The target was the ribosomal processing cysteine protease Prp from Mycoplasmatota, possibly a single domain of it.

Target sequence: MTKATFDYQIPESIRFEIVGHAHFAKKGQDIVCSAISTAVFTTLNLLDNILEKEQYQLNSDEQKGIIQYAIKEPHEIVIKIVDNLYRILAMIAEDYPNNLKLTKKIAQN

Starting antibody Fv, numbered sequentially along each chain: VH: EVQLLESGPGLVKPSQTLSLTCTVSGGSISFSLFSWSWIRQHPGKGLEWIGYISAFGYENYNPSLKSRVAMSVDTSKNQFSLTLSSVTAADTAVYYCARSFFFIGIAGIWGQGTLVTVSS VL: DIQMTQSPSSLSASVGDRVTIACRASQSIFDYLNWYQQKPGKAPKLLIYAADDLQSGVPSRFSGSGSGTDFTLTISSVRPEDFATYFCQQGFVSPPTFGQGTKVDIK

The two are predicted to dock like this:
């Protein structure tokens, strides 16, 4: 199971994390992992073209299947791009609820 | 602690313009992850989203009200405002301001509400 | 606009009862569903966002479930302070729209 967490708890920052191995259990699960990876890579490539190096941090561990991304002072288009990733993952999770779990955390008062 | 407070006249005559201001305390109106919404509740009825203004100045209004509504932000006063023109009795409601997370999504913080009555 | 329909419109419960409120969207909103509590004379208060995520400070007896078009708010053991009106709201498509509300009264 892949776990995706989108953390908006800090008012001027976005963090998201994708955790899970490209673990093979069934053919259908391989397809779902590929769909998730494509959505994430598309998003990371867009963000790399838009953000200055000082605005973001990317940590990845291919062996553990971890991607962690943090953005400071996001502009509106960046916020929309990250929410678009969430929307795509939500579509995948609706069809494959056993393969993907989504969590969104918002700023508290 | 972030708090929102609505202010404005409680009585407005038909055909006039309703004007409300929301004052934000304990936090900045300029934070990029928030949008600033107006939501109203008619007597004995449900809630209706009027619109929002983003930290970047983008406006999004309910299509049912779009022709009559305008919103603005005053960053120097940490306030955002609503105007609704050509009011009728159908605009009588409790008006809430809210801090929404994202543009149209989650209204995490609400003001206390102010009743506006449209009457002769 | 996406129409949000709640059921029931009202219910009566005794303290300690399990209460379940349903919300249906006219089209898929995935998990973009929020729940609010409103007590008489007060502003709505966010309880749950993203269908099943509990807002900070909300008691764990509240839970949300569902995705797509069908959603449920559950109070596992209702307390006196839970007698209120509950609203669901979609945040997927502008304009955001609310259900008509479910009033929970003491039996």
């Amino acid at each position: 199971m892949t776990k995706a967490t989108f953390d908006y708890q800090i008012p001027e920052s976005i963090r998201f994390e994708i955790v899970g191995h490209a673990h093979f259990a069934k053919k259908g699960q391989d397809i779902v992992c590929s769909a998730i990876s494509t959505a994430v890579f598309t998003t990371l490539n867009l963000l790399d073209n838009i953000l200055e190096k000082e605005q973001y941090q990317l940590n990845s561990d291919e062996q553990k299947g971890i991607i962690q991304y943090a953005i400071k002072e996001p502009h509106e288009i960046v916020i929309k791009i990250v929410d678009n990733l969430y929307r795509i993952l939500a579509m995948i999770a609706e069809d494959y609820p056993n393969n993907l779990k989504l969590t969104k955390k918002i700023a508290q008062n | 602690e972030v708090q929102l407070l609505e202010s404005g006249p409680g009585l407005v005559k038909p055909s006039q313009t309703l004007s409300l201001t929301c004052t934000v305390s304990g936090g900045s109106i300029s934070f990029s992850l928030f949008s600033w919404s107006w939501i109203r509740q008619h007597p004995g009825k449900g809630l209706e989203w009027i619109g929002y203004i983003s930290a970047f100045g983008y406006e999004n209004y309910n299509p049912s009200l779009k022709s009559r509504v305008a919103m603005s932000v005053d960053t120097s006063k940490n306030q955002f405002s609503l105007t609704l023109s050509s009011v009728t009795a159908a605009d009588t409601a409790v008006y809430y301001c809210a801090r929404s997370f994202f543009f149209i999504g989650i209204a995490g913080i609400w003001g206390q509400g102010t009743l506006v009555t449209v009457s002769s | 606009d996406i129409q949000m329909t709640q059921s029931p419109s009202s219910l009566s419960a005794s303290v300690g009862d399990r209460v379940t409120i349903a919300c249906r969207a006219s089209q898929s909103i995935f998990d973009y569903l929020n729940w609010y509590q409103q007590k008489p004379g007060k502003a709505p208060k966010l309880l749950i966002y993203a269908a099943d995520d509990l807002q900070s400070g909300v008691p764990s007896r509240f839970s949300g479930s569902g995705s797509g078009t069908d959603f449920t708010l559950t109070i596992s053991s209702v307390r006196p302070e839970d007698f209120a009106t509950y609203f669901c709201q979609q945040g997927f498509v502008s304009p955001p729209t609310f259900g008509q509300g479910t009033k929970v009264d003491i039996k």

All structures and changes in binding were computed predictions, not measurements.

Heavy-chain F102E with light-chain Y32S reduced predicted binding relative to the starting design, the initial reference. In CDR-H3, Glu102 exchanged packing on target Tyr8, Ile79 and Lys104 for a salt bridge to that lysine, but lay near the like-charged target Asp83. In CDR-L1, Ser32 lost the tyrosine's hydrogen bond to Asp83 and its packing on target Tyr86 and Arg87. Either edit could have been responsible.

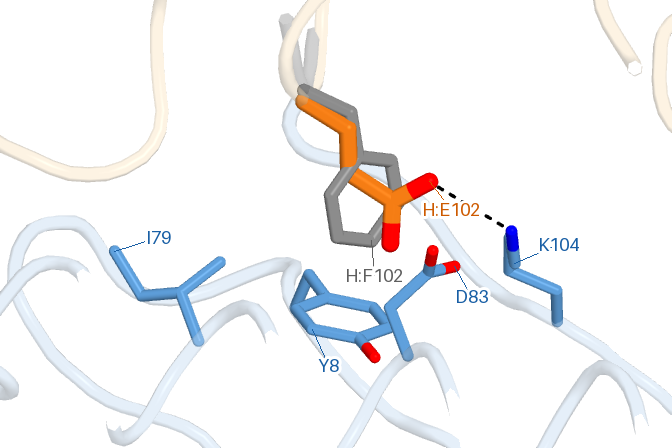
Heavy-chain F102E beside target Tyr8, Ile79, Asp83 and Lys104, with the old side chain gray, the new one orange and target residues blue. Throughout, dashed lines are the polar contacts of just the one model drawn; the discussion ignores those that don't recur across predictions.

Heavy-chain F102D with light-chain S56Q left predicted binding essentially unchanged. Asp102 also paired with target Lys104 near Asp83, while Gln56 in CDR-L2 packed on target Gln108 without the former backbone hydrogen bond. An acid at heavy-chain 102 could therefore be tolerated.

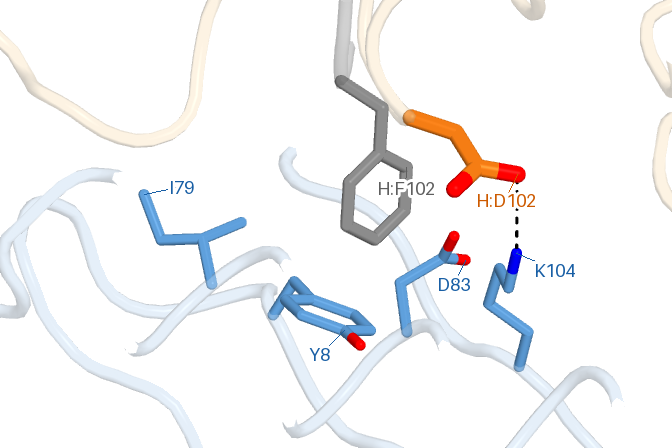
Heavy-chain F102D beside target Tyr8, Ile79, Asp83 and Lys104.

Light-chain D31P was predicted to impair binding greatly. Asp31 in CDR-L1 had hydrogen-bonded to and packed on target Tyr86. Proline cannot make that side-chain bond and constrains the backbone, but the variant's placement was too uncertain to establish a cause.

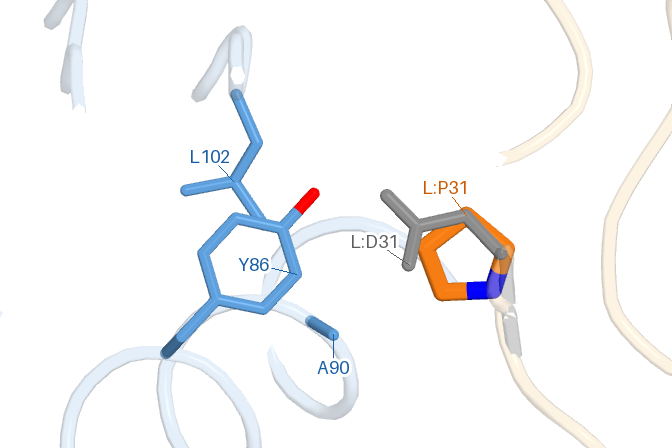
Light-chain D31P, overlaid on the reference pose, near target Tyr86, Ala90 and Leu102.

Heavy-chain F56Y with light-chain F30W/G91A sharply reduced predicted binding. Heavy-chain Phe56 had rested on target His75, Glu76 and Ile79, light-chain Phe30 on target Ala90, Met91 and Glu94, and light-chain Gly91 had grazed target Arg87. All three edits added bulk, so crowding was possible, although no reliable complex emerged.

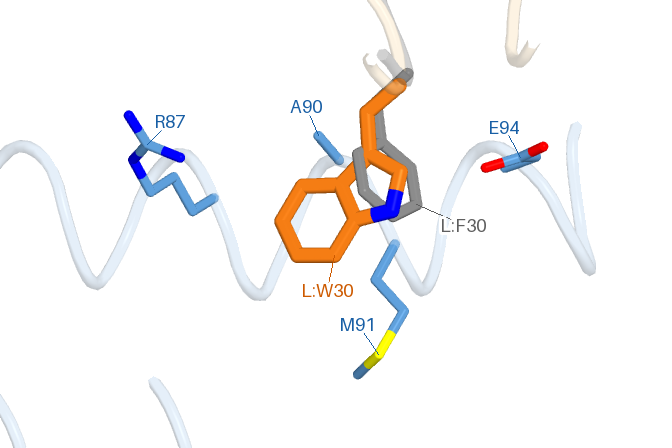
Light-chain F30W near target Arg87, Ala90, Met91 and Glu94.

Light-chain F92Y made no appreciable difference to predicted binding. Tyr92 in CDR-L3 retained both the packing on target Arg87 and the backbone hydrogen bond to it, and its hydroxyl found no partner.

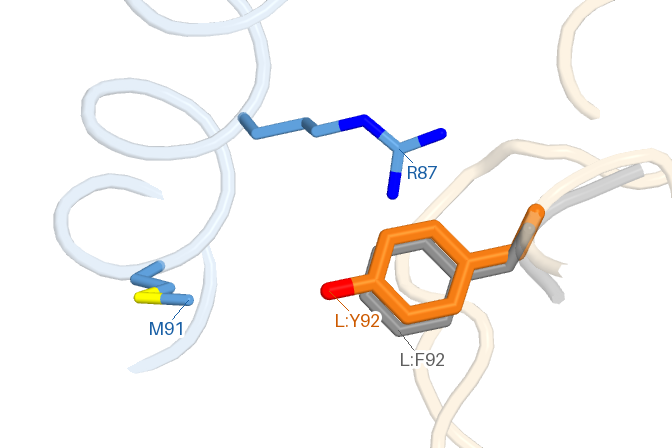
Light-chain F92Y beside target Arg87 and Met91.

Heavy-chain I104G with light-chain F30I improved predicted binding, and this variant became the reference. Heavy-chain 104 had no stable target contact before or after. Light-chain Ile30 kept the packing on target Ala90 and Met91 and reached Arg87 instead of Glu94. That glutamate lost its hydrogen bond to light-chain Ser28 but engaged light-chain Ser67 and the Gly68 backbone, while heavy-chain Leu33 gained a backbone bond to target Pro11. A better fit of isoleucine against the helix, or a more flexible CDR-H3, may have contributed.

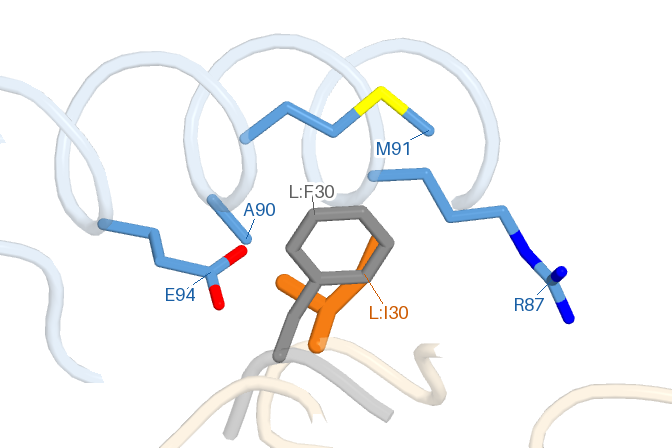
Light-chain F30I beside target Arg87, Ala90, Met91 and Glu94.

With heavy-chain L33V and light-chain Q55H, predicted binding was about the same. The shorter Val33 in CDR-H1 still packed on target Pro11 and Ile79 but lost Tyr8, Ile14 and the backbone bond. His55 traded a hydrogen bond to target Gln108 for packing on target Ile106, possibly compensating.

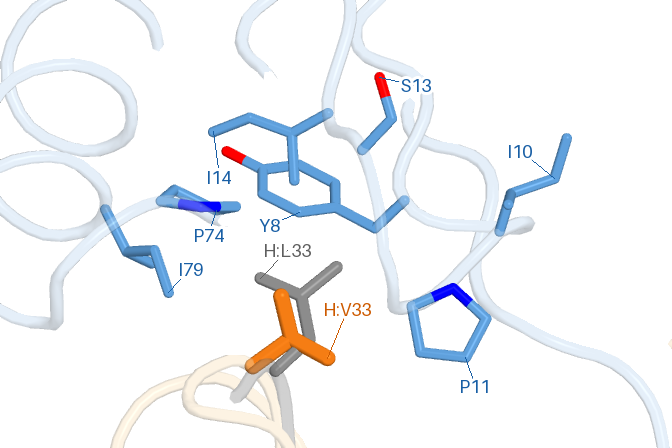
Heavy-chain L33V among target Tyr8, Pro11, Ile14 and Ile79.

Heavy-chain L33Y/F103Y with light-chain S56Y was predicted to impair binding. Tyr33 hydrogen-bonded to the target backbone at Tyr8 and Ile10 but left Pro11 and Ile14. Tyr103 in CDR-H3 bonded to the backbone of target Lys80 but left Ile79, and Tyr56 kept only its packing on target Gln108. The new polar contacts may not have repaid the lost nonpolar ones.

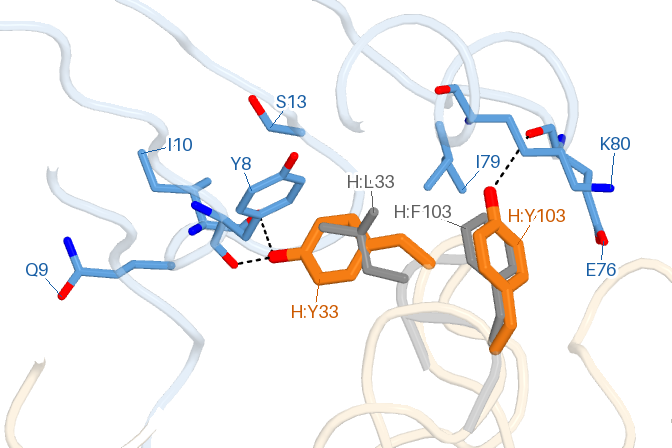
Heavy-chain L33Y/F103Y near target Tyr8, Ile10, Glu76, Ile79 and Lys80.

Heavy-chain F31D/F102Q/F103P neither improved nor reduced predicted binding. Asp31 gave up packing on target Pro11 and Glu12 and sat near the latter's negative charge. Gln102 left target Tyr8 and Ile79, but Pro103 packed on both and on Asp83, perhaps preserving the nonpolar cover of this patch.

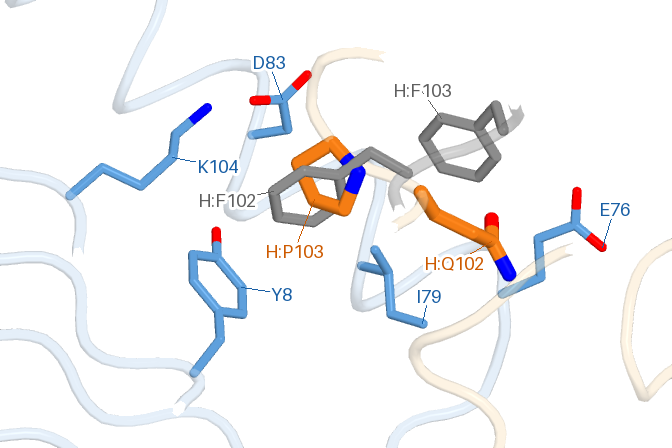
Heavy-chain F102Q/F103P near target Tyr8, Glu76, Ile79 and Asp83, with the reference overlaid on the new pose.

After light-chain Y32E/F92D, predicted binding was effectively unchanged. Glu32 replaced the tyrosine's contacts with a salt bridge to target Lys104, close to the like-charged Asp83. Asp92 kept the backbone bond to target Arg87 and formed a salt bridge in place of packing. The gains and losses seemed to cancel.

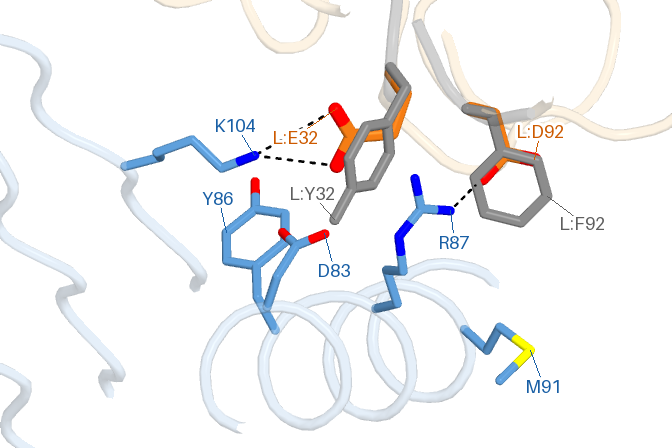
Light-chain Y32E/F92D near target Asp83, Tyr86, Arg87 and Lys104.

Light-chain D31N caused a large reduction in predicted binding. Asn31 still hydrogen-bonded to target Tyr86 but no longer packed on it, and several heavy-chain contacts disappeared. Together with D31P, this suggested that the carboxylate mattered, although the contacts did not explain so large an effect.

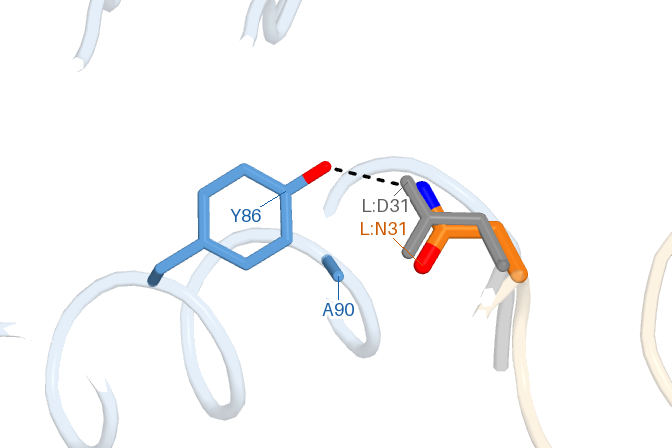
Light-chain D31N beside target Tyr86 and Ala90.

Heavy-chain F34I/F103R with light-chain F92E reduced predicted binding. Ile34 only brushed target Pro11, whereas phenylalanine had packed on Pro11 and Ala107. Arg103 left target Glu76 and Ile79, keeping only the similarly charged Lys80. Glu92 gained a salt bridge to target Arg87 but lost its packing and backbone bond. Removing three aromatic rings plausibly cost more than one ion pair returned.

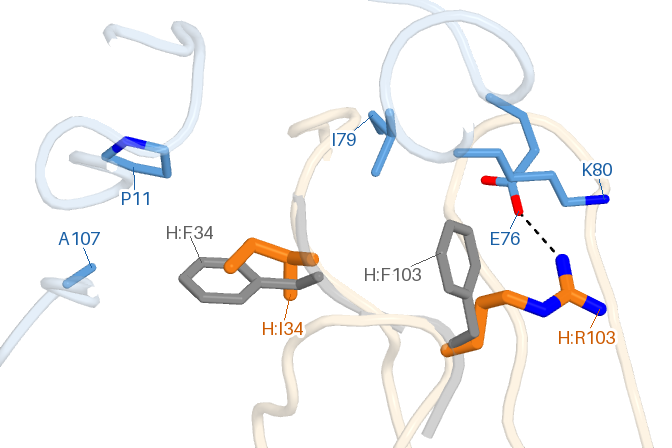
Heavy-chain F34I/F103R near target Pro11, Glu76, Ile79, Lys80 and Ala107.

Heavy-chain Y58T/F101L with light-chain D53E was predicted to improve binding and was adopted as the reference. Thr58 in CDR-H2 left target His75 but gained a hydrogen bond to Glu76. Leu101 in CDR-H3 kept target Ile106 and lost Tyr8. In CDR-L2, the longer Glu53 hydrogen-bonded to the backbone of target Lys104, a residue the aspartate had hardly reached. These new bonds may have helped, but no edit was tested alone.

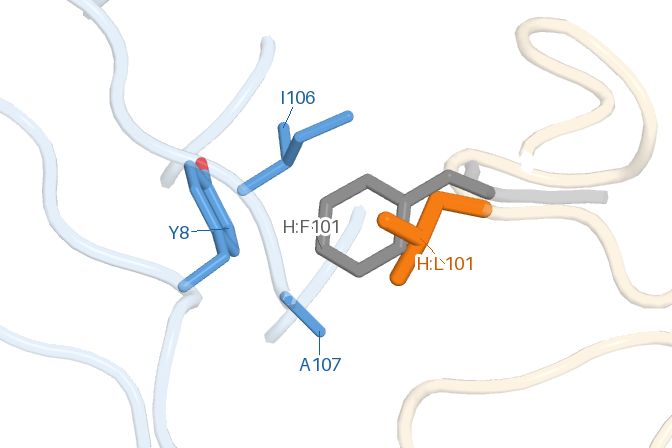
Heavy-chain F101L beside target Tyr8, Ile106 and Ala107.

Light-chain Y32E alone improved predicted binding, giving a new reference. Glu32 lost the tyrosine's hydrogen bond and packing and lay near target Asp83, but this time formed a salt bridge with target Arg87. Heavy-chain Leu101 shifted from target Ile106 to Tyr8, and heavy-chain Phe102 regained target Ile79. In the earlier Y32E/F92D variant, Asp92 had taken Arg87, so the benefit may have depended on the glutamate's partner, though the reference also differed.

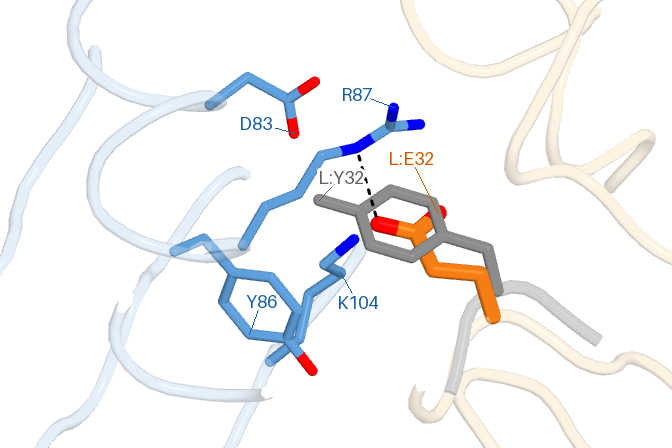
Light-chain Y32E among target Asp83, Tyr86, Arg87 and Lys104.

Light-chain Y49S had little effect on predicted binding. Framework Tyr49 had packed on target Lys104 and Ile106 and hydrogen-bonded to their backbones, whereas serine scarcely reached Lys104. The light-chain Glu32 salt bridge and Glu53 hydrogen bond also vanished. New contacts from light-chain Gln55 to target Ile106 and Gln108 may have offset these losses.

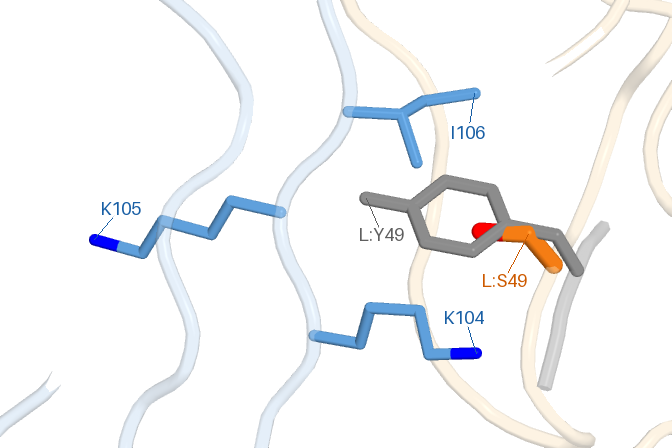
Light-chain Y49S beside target Lys104, Lys105 and Ile106.

Light-chain A50R was predicted to impair binding severely. Ala50 in CDR-L2 had made only slight contact with target Tyr86. Arginine packed on Tyr86 and Lys104 and hydrogen-bonded to the backbone of target Leu102, but the salt bridge between light-chain Glu32 and target Arg87 broke. Because Y49S had tolerated that loss, bulk and positive charge beside target Lys104 were likelier causes.

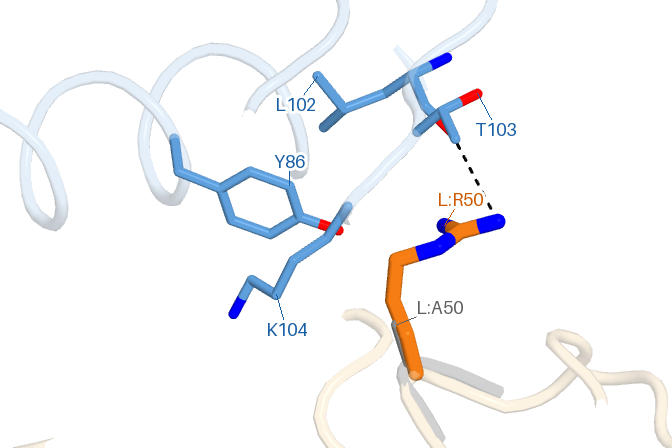
Light-chain A50R among target Tyr86, Leu102, Thr103 and Lys104.

The best design carried heavy-chain Y58T/F101L/I104G and light-chain F30I/Y32E/D53E. Its predicted binding was greatly improved over the start, with a confidently modelled interface.

Final sequence: VH: EVQLLESGPGLVKPSQTLSLTCTVSGGSISFSLFSWSWIRQHPGKGLEWIGYISAFGTENYNPSLKSRVAMSVDTSKNQFSLTLSSVTAADTAVYYCARSLFFGGIAGIWGQGTLVTVSS VL: DIQMTQSPSSLSASVGDRVTIACRASQSIIDELNWYQQKPGKAPKLLIYAADELQSGVPSRFSGSGSGTDFTLTISSVRPEDFATYFCQQGFVSPPTFGQGTKVDIK

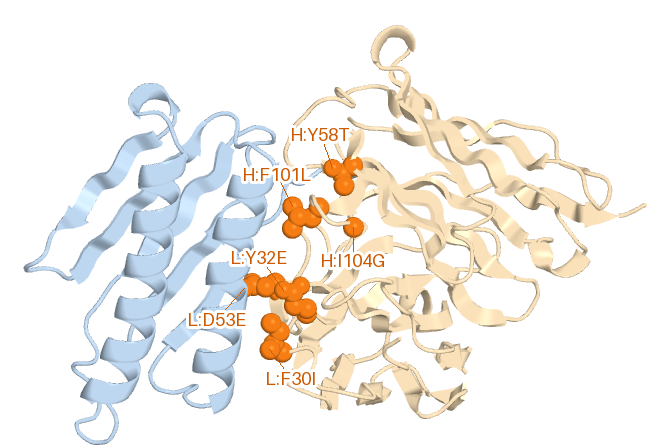
The final complex, with the target pale blue, the binder pale orange and side chains differing from the start as orange spheres.

Overall, the predictions favored nonpolar cover of target Tyr8, Pro11, Ile14 and Ile79, supplied by heavy-chain Leu33, Phe34, Phe56 and CDR-H3 positions 101 to 103, with some freedom in which residue provided it. Along the target helix, they favored light-chain isoleucine at 30 against Ala90 and Met91, aspartate at 31 against Tyr86, and glutamate at 32 paired with Arg87, alongside phenylalanine or tyrosine at 92. Hydrogen bonds from heavy-chain Thr58 to target Glu76 and from light-chain Glu53 to the target Lys104 backbone were favored as part of a combined change. The predictions most clearly disfavored replacing light-chain Asp31, even with asparagine, putting arginine at light-chain 50, and enlarging heavy-chain 56 and light-chain 30 and 91 together.